# Design review: a minibinder for 3-ketoacyl-ACP reductase

The target is a 3-ketoacyl-ACP reductase from the Terrabacteria group, an enzyme of fatty acid synthesis.

Target sequence: MKKVAIITGSATGLGKQTAIALAKAGNQVVINYVHSQAAAEETAGLIQAKYEVDTLIVQGDMRQIDDVQRLVSETKARFGRIDILVHNAGPFIKEQKKLSEYDLSDWQSMIDGNLNSYFYLLHAVLPEMIKNQWGRIVMLGFEKVGNAPAWRYRSAYAASKSGAASLTRTVALEEAENGITVNMVCPGDIKGAFKEMTIKEAMQVPFEGKRRPGVGEDIARTIAFLCDEQSDYLTGSIIEVTGGKEVLAKRNQR

The binder is a helical protein of 83 residues, with this starting sequence: NKEIEELLEIAEDNYDRVEDLLEKLGEEKLDDELFMKVRKLMFKSLKPLPPEEKIKVLKEAIKEQEKAIEKYEKILEEVKKKN

Here is the predicted structure of the unmutated complex.
């Protein structure tokens, strides 16, 4: 029986590459999006054309608990199971704002999108994973998030992801006895359209001398490894996939 | 090639702006055709191409990105006026 993966925010970007990697591994995939149905359909179509798996597309904003509940119910209605959750959706405020310049809605949006949504999703999927004695959960973080680092201008985002890192470790501890792993993957600075690039394509891009750029497949293959049947001993980990670069220190000096 | 480097920086900045606007629009429905064209041109601009072709692709990518930014900023402003 093929396993079923929900990937939030998977119409584009890192989520799209993750959905592709999990489909390549033989999983049925649920594509989630908020605003671009055409991008979701393109991603699902690519997967269905290339791999022997089925897809489901569900529109929903993971900040809304009703949308989370509908995502889970539609997944169960279509496939009868939920085995893998990758929570990739997460808003980010790009404007450089000190905390004193945040609107209350800015704060609420980041907490809802990066922390509360994770709780909603965990609460919705854990009962079945516990019943089945099997699950793979991966959350996306950022460089050094396990140390609650300073990140100038990113107060709500960094706070929410630091809380998500603690939640990852907590649920990993609580659910290990039930065959469930919970890990966090922390991408380095993967820019824009590189989020959807393969490693093979990246080797063909002219890039500052010695090394290719980091790309979405770097993250996606790490997630797929964590979701493999034999990865059951790897839990509670916060894994940086950064090419060895320290990006956060440079951003704080600006 | 210095022109390519300058155009690529502009295209990357514009692409980031398009993504930022999409996030701010949230559940607002969009004209997907423009967004999909913006994506396709940006991805094409990153592939190995002869220099003259890369310049043409980057200029077209920037043109479509600017259309998307203008359209999405207008929608966002309309939402603010209702609130």
């Amino acid at each position: 029986m093929k396993k079923v993966a929900i990937i939030t925010g998977s119409a584009t970007g890192l989520g799209k590459q993750t959905a592709i990697a999990l489909a390549k591994a033989g999983n049925q995939v649920v594509i989630n999006y908020v605003h671009s149905q055409a991008a979701a359909e393109e991603t699902a179509g690519l997967i269905q054309a290339k791999y022997e798996v089925d897809t489901l597309i569900v529109q929903g904003d993971m900040r809304q608990i009703d949308d989370v509940q509908r995502l889970v119910s539609e997944t169960k209605a279509r496939f009868g199971r939920i085995d893998i959750l990758v929570h990739n959706a997460g808003p980010f405020i790009k404007e450089q704002k000190k905390l004193s310049e945040y609107d209350l809605s800015d704060w609420q949006s980041m907490i809802d999108g990066n922390l509360n949504s994770y709780f909603y999703l965990l609460h919705a999927v854990l009962p079945e994973m516990i019943k089945n004695q099997w699950g793979r959960i991966v959350m996306l973080g950022f460089e050094k998030v396990g140390n609650a680092p300073a990140w100038r201008y990113r107060s709500a985002y960094a706070a929410s992801k630091s809380g998500a890192a603690s939640l990852t470790r907590t649920v990993a501890l609580e659910e290990a006895e039930n065959g469930i792993t919970v890990n966090m993957v922390c991408p380095g600075d993967i820019k824009g359209a590189f989020k959807e690039m393969t490693i093979k394509e990246a080797m063909q891009v002219p890039f500052e001398g010695k090394r290719r750029p980091g790309v979405g497949e770097d993250i996606a293959r790490t997630i797929a490894f964590l979701c493999d049947e034999q990865s059951d001993y790897l839990t509670g980990s916060i894994i940086e996939v950064t090419g060895g670069k320290e990006v956060l220190a440079k951003r704080n000096q600006r | 090639n210095k022109e390519i480097e300058e155009l690529l920086e502009i295209a990357e900045d514009n692409y980031d702006r398009v993504e930022d606007l999409l996030e701010k629009l949230g559940e607002e429905k969009l004209d997907d055709e423009l967004f999909m064209k913006v994506r396709k041109l940006m991805f094409k601009s990153l592939k190995p191409l002869p220099p003259e072709e890369k310049i043409k692709v980057l200029k077209e990518a920037i043109k479509e990105q600017e259309k998307a930014i203008e359209k999405y900023e207008k929608i966002l402003e309309e939402v603010k006026k209702k609130n």

The site on the target takes in Thr12 and Lys16, a loop and helix from Val34 to Glu42, a loop around Lys94, and the stretch from Lys191 to Pro206. The binder faces it with its first two helices and adjoining loops. All structures and effects on binding described here come from computation, and none has been observed experimentally.

## 1. Methionine 36 to lysine, leucine 46 to phenylalanine

In the starting binder's second helix, Met36 rests against target Ala38, Ala39 and Glu42, and Leu46 against target Ala193, Phe194 and Met197. With both replaced, predicted affinity is far lower, and the start remains the running best.

No reliable bound arrangement emerges. A charge beside small nonpolar residues or a bulky ring at position 46 could be responsible.

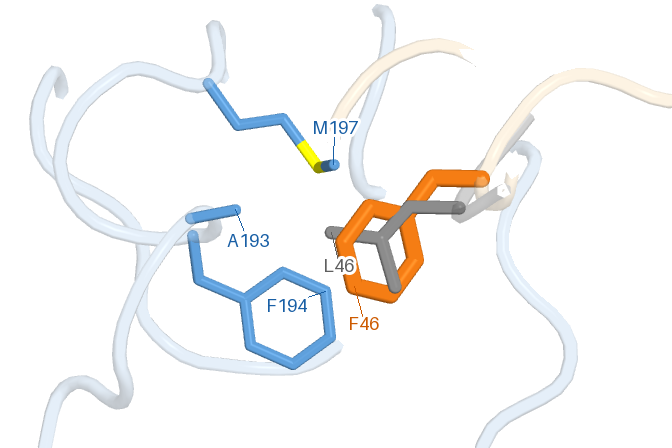
Leucine 46 to phenylalanine, overlaid on the earlier pose, with the old side chain gray, the new one orange and target Ala193, Phe194 and Met197 blue. Only one of the repeated predictions is pictured each time, with dashes for its possible hydrogen bonds; only those that persist from model to model count as bonds in the text.

## 2. Aspartate 20 to histidine, leucine 30 to serine

Binder Asp20, in the first helix, touches target Lys94 near the similarly charged Glu95, while Leu30, in the connecting loop, grazes target His35. Predicted affinity decreases sharply, so neither replacement is kept.

The binder cannot be placed with confidence. Serine may deprive the loop of hydrophobic support, or histidine may fit poorly beside the lysine.

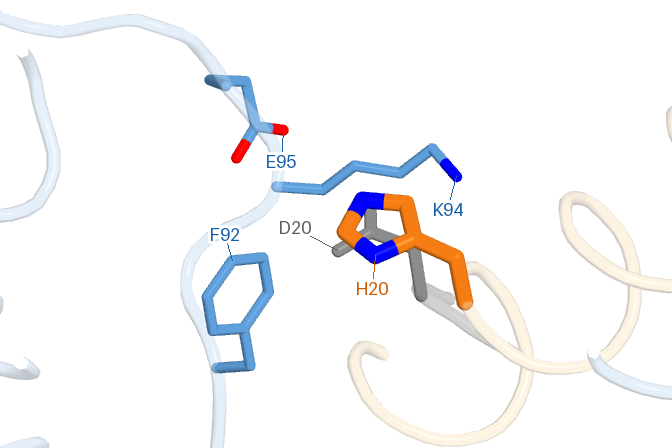
Aspartate 20 to histidine, beside target Phe92, Lys94 and Glu95.

## 3. Phenylalanine 35 to tyrosine

Phe35, in the binder's second helix, lies against target Ser36. Predicted affinity increases, and this design becomes the running best.

Tyr35 keeps that contact. Elsewhere, binder Glu12 gains a salt bridge to target Lys191, and binder Leu46 leaves target Ala193. The hydroxyl may suit a partly polar surface, although no new hydrogen bond accounts for the gain.

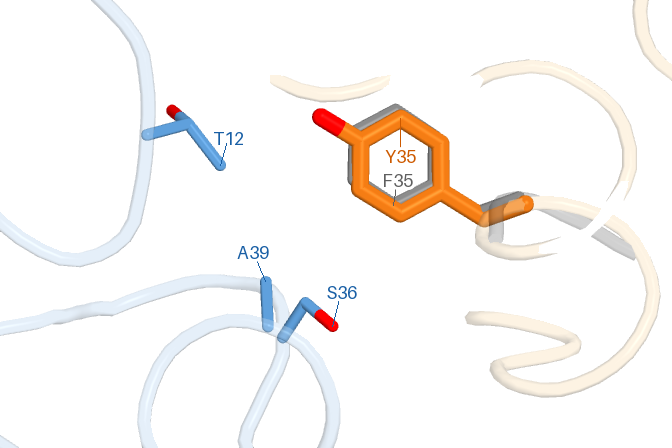
Phenylalanine 35 to tyrosine, with target Thr12, Ser36 and Ala39.

## 4. Glutamate 27 to leucine, methionine 36 to glycine

In the running best, loop residue Glu27 hydrogen-bonds to target Gln59, and Met36 covers target Ala38, Ala39 and Glu42. This pair gives much lower predicted affinity and is dropped.

The modelled complex is too uncertain to read. Glycine removes the methionine's packing and may loosen the helix, while leucine cannot make the glutamate's hydrogen bond; either could matter.

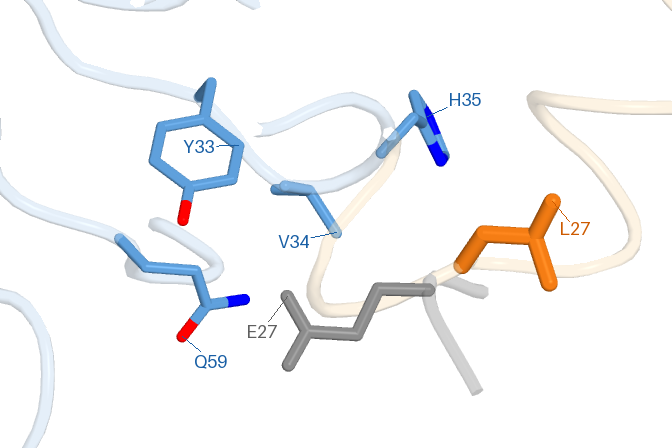
Glutamate 27 to leucine, overlaid on the earlier pose near target Tyr33, Val34, His35 and Gln59.

## 5. Glutamate 12 to tryptophan, aspartate 32 to asparagine

Binder Glu12, in the first helix, pairs with target Lys191. Binder Asp32, early in the second, hydrogen-bonds to target Ser36 and the backbone of Ala38. Predicted affinity decreases greatly, leaving the running best in place.

Trp12 touches target Lys191 and Phe194 without the salt bridge, and Asn32 still meets Ala38 but loses the hydrogen bonds. A negative charge suits the exposed backbone amides at the start of a helix, so asparagine may be costly here, though tryptophan's bulk is another candidate.

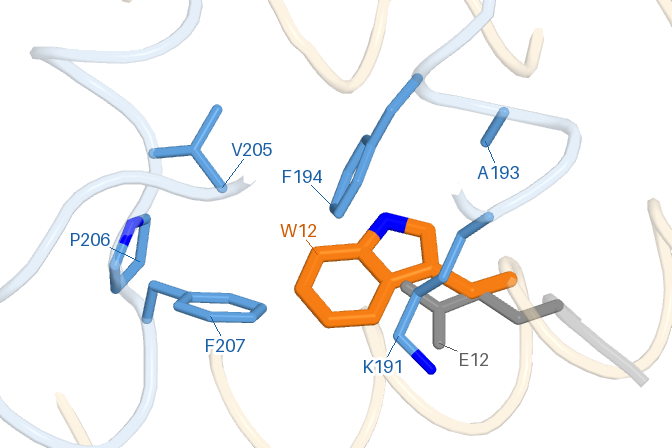
Glutamate 12 to tryptophan, with target residues including Lys191, Ala193 and Phe194.

## 6. Glutamate 12 to leucine, leucine 22 to isoleucine

Along the binder's first helix, Glu12 forms its salt bridge with target Lys191, and Leu22 meets target His35 through packing and a backbone hydrogen bond. Predicted affinity is higher, and both replacements join Tyr35 in the running best.

Leu12 reaches target Phe194, Ile22 preserves the His35 contacts, and binder Asp16 gains a hydrogen bond to the backbone of target Gly192. Nonpolar contact with the phenylalanine plausibly outweighs an exposed salt bridge, but neither replacement is tested alone.

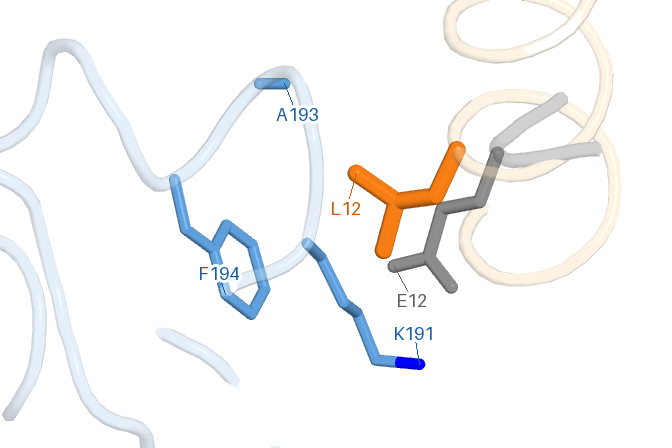
Glutamate 12 to leucine, beside target Lys191, Ala193 and Phe194.

## 7. Isoleucine 22 to valine, aspartate 32 to glutamate

Binder Ile22 sits against target His35, while binder Asp32 hydrogen-bonds to target Ser36 and the backbone of Gln37 and Ala38. Predicted affinity is about the same, and the running best stands.

Glu32 reproduces the aspartate's bonds, suggesting that the carboxylate matters more than side-chain length. Val22 still touches His35 but loses its backbone hydrogen bond, perhaps offset by a new bond from binder Glu23 to that histidine.

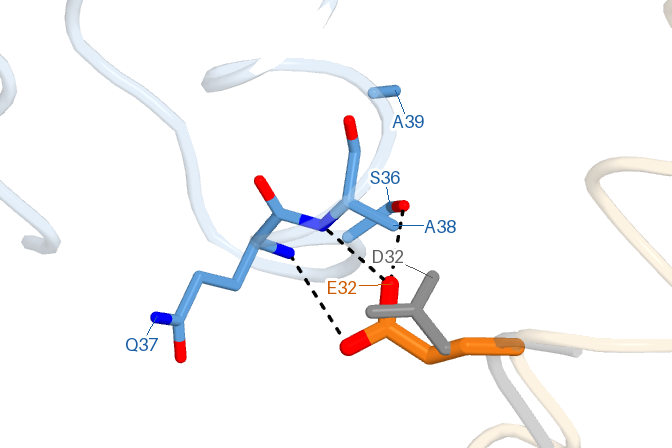
Aspartate 32 to glutamate, with target Ser36, Gln37, Ala38 and Ala39.

## 8. Leucine 25 to aspartate, arginine 39 to glutamate

Leu25, in the binder's loop, only brushes target His35. Arg39, in its second helix, touches target Thr12 and forms salt bridges with target Glu42 and Glu196, despite the target's nearby Lys16. Predicted affinity is far lower, and the design is set aside.

No dependable pose is found. Glutamate at position 39 would probably repel the target's glutamates, though the new charge in the loop may contribute.

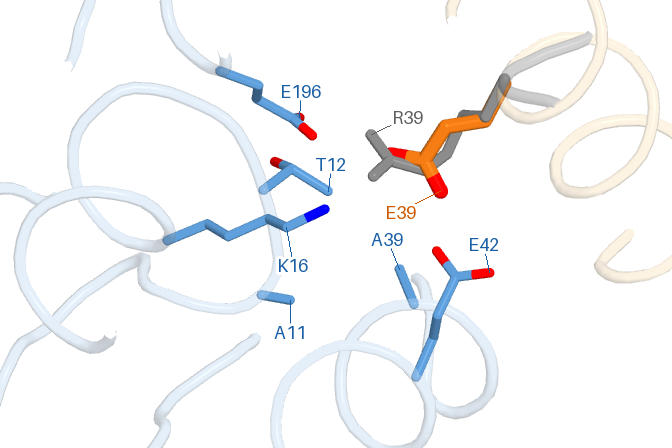
Arginine 39 to glutamate, overlaid on the earlier pose among target Thr12, Lys16, Glu42 and Glu196.

## 9. Aspartate 32 to asparagine, arginine 39 to asparagine

Binder Asp32 caps the target helix beginning at Gln37, and binder Arg39 bridges target Glu42 and Glu196. Making both neutral brings a large decrease in predicted affinity, so the running best is unchanged.

The binder's placement becomes uncertain. Weakening these charged anchors is a likely cause, but their shares cannot be separated.

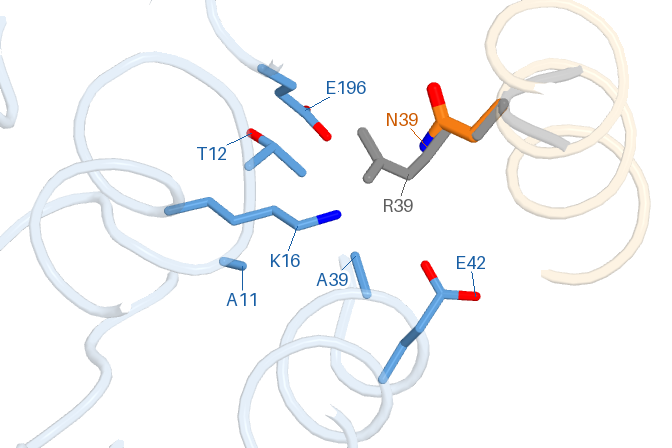
Arginine 39 to asparagine, overlaid on the earlier pose near target Thr12, Lys16, Glu42 and Glu196.

## 10. Glycine 26 to proline, glutamate 27 to proline

In the loop of the running best, Gly26 makes only slight contact with target His35, and Glu27 has no consistent partner. Predicted affinity increases, and both prolines are carried forward.

Pro26 remains peripheral, Pro27 settles against target Val34 and His35, and binder Leu25 gains a backbone hydrogen bond to His35. Proline restricts backbone motion, so the pair may hold the loop in a shape that fits the target.

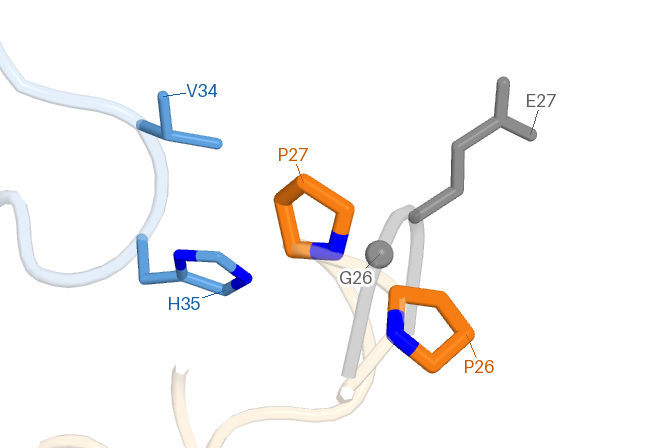
Glycine 26 to proline and glutamate 27 to proline beside target Val34 and His35, with the old binder overlaid on the new pose.

## 11. Aspartate 20 to phenylalanine, arginine 39 to tyrosine

Binder Asp20 lies against target Lys94 near Glu95, and binder Arg39 pairs with target Glu42 and Glu196. With aromatic rings at both positions, predicted affinity is much lower, and neither is retained.

Phe20 still touches Lys94. Tyr39 hydrogen-bonds to target Lys16 and Glu196 but cannot form salt bridges. The lost positive charge may explain the result, even though binder Lys40 now pairs with Glu42; a cost from Phe20 is also possible.

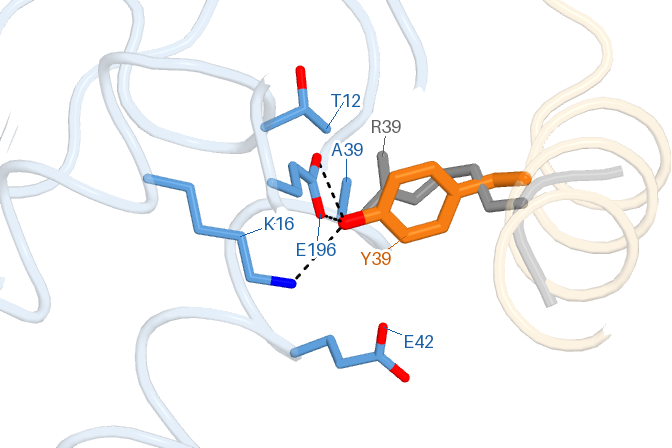
Arginine 39 to tyrosine, with target Thr12, Lys16, Glu42 and Glu196.

## 12. Aspartate 20 to glutamate

Binder Asp20 contacts target Lys94, with its charge close to that of target Glu95. Lengthening it leaves predicted affinity essentially unchanged, and the running best keeps aspartate.

Glu20 retains the lysine contact and is no longer near Glu95, which suggests that this repulsion costs little.

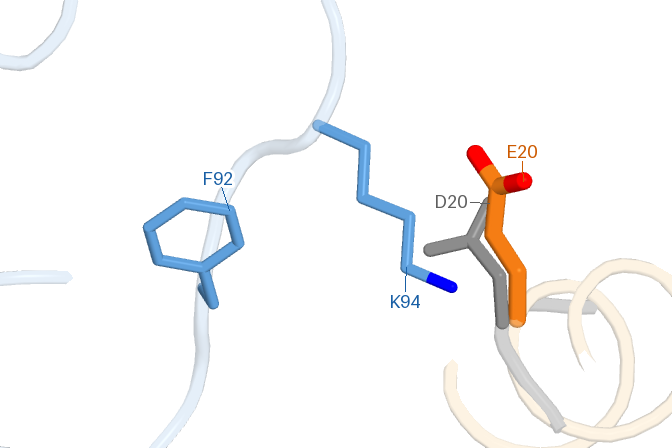
Aspartate 20 to glutamate, beside target Phe92 and Lys94.

## 13. Methionine 36 to leucine, arginine 39 to glycine

Binder Met36 spans target Ala38, Ala39 and Glu42, and Arg39, a helical turn further on, engages target Thr12, Glu42 and Glu196. Predicted affinity decreases steeply, and the pair is discarded.

Leu36 reaches only the alanines, and Gly39 has no lasting contact. New contacts from binder Tyr35 to Thr12 and binder Lys40 to Glu42 apparently fail to compensate. Lost salt bridges, reduced packing and a more flexible helix could all contribute.

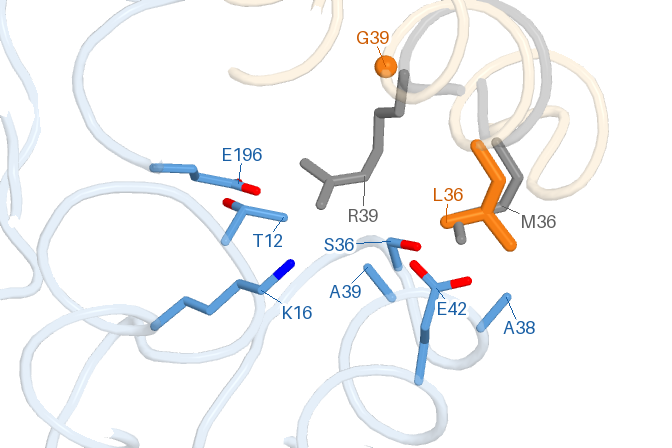
Methionine 36 to leucine and arginine 39 to glycine, with target residues including Thr12, Ala38, Ala39, Glu42 and Glu196.

## 14. Aspartate 13 to glutamate, phenylalanine 43 to methionine

Asp13, in the binder's first helix, skims target Lys191, while Phe43, in its second, rests on target Ala193 and Glu196. Predicted affinity hardly moves, so the running best stays.

Glu13 finds no stable partner. Met43 keeps only the Ala193 contact, which binder Leu46 also regains. An aromatic ring therefore seems dispensable at position 43.

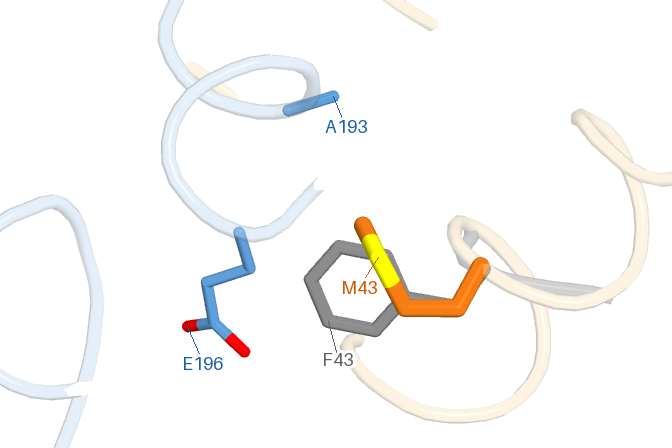
Phenylalanine 43 to methionine, beside target Ala193 and Glu196.

## 15. Arginine 39 to asparagine

Binder Arg39, which touches target Thr12 and pairs with Glu42 and Glu196, is here replaced alone. Predicted affinity is lower, and arginine is retained.

Asn39 makes no persistent contact, although binder Tyr35 picks up target Thr12 and binder Leu46 picks up target Ala193. This isolates a contribution from arginine, probably because its length and positive charge let it engage the glutamates.

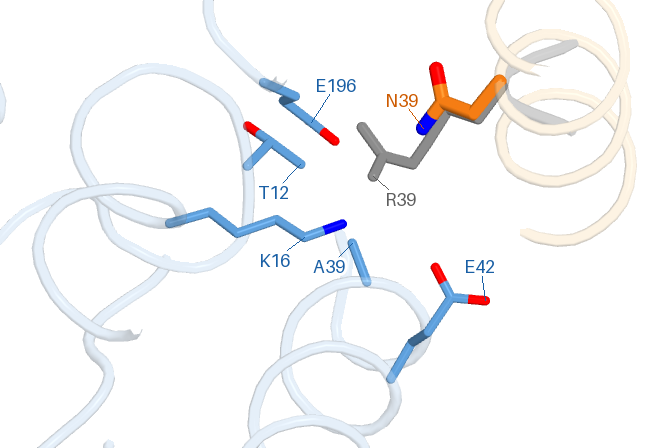
Arginine 39 to asparagine, with target Thr12, Lys16, Glu42 and Glu196.

## The final design and what the target favors

Design 10 is the best overall, with far higher predicted affinity than the start. It carries the replacements Leu12, Ile22, Pro26, Pro27 and Tyr35.

Final sequence: NKEIEELLEIALDNYDRVEDLIEKLPPEKLDDELYMKVRKLMFKSLKPLPPEEKIKVLKEAIKEQEKAIEKYEKILEEVKKKN

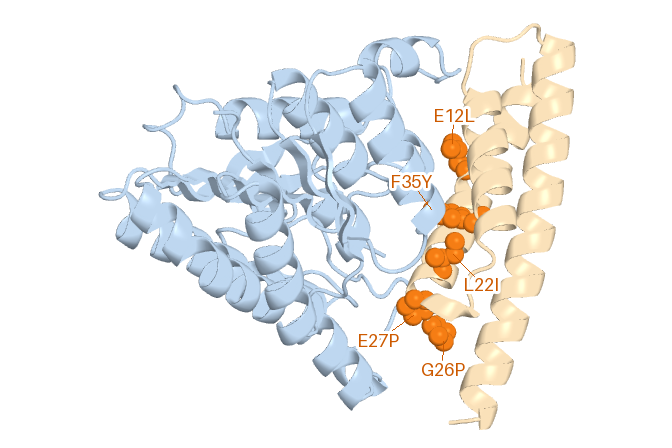
The final complex, with the target pale blue, the binder pale orange and side chains that differ from the start as orange spheres.

On the binder's second helix, the predictions favor arginine at 39, facing target Glu42 and Glu196, and tyrosine over phenylalanine at 35. Single replacements support both preferences. Paired replacements suggest a carboxylate at 32 for the backbone of target Gln37 and Ala38, and nonpolar packing from methionine at 36, phenylalanine or methionine at 43, and leucine at 46.

On the first helix and loop, they favor leucine at 12 against target Phe194 together with isoleucine at 22, and prolines at 26 and 27 beside target Val34 and His35. Position 20 accepts either acidic residue.

The clearest thing to avoid is replacing binder Arg39, since predicted affinity is lower in every design without it. Asparagine at 32, tryptophan at 12, ring side chains at 20 or 46, polar residues at 25 or 30, and replacements of Met36 also warrant caution, though each appears only alongside another change.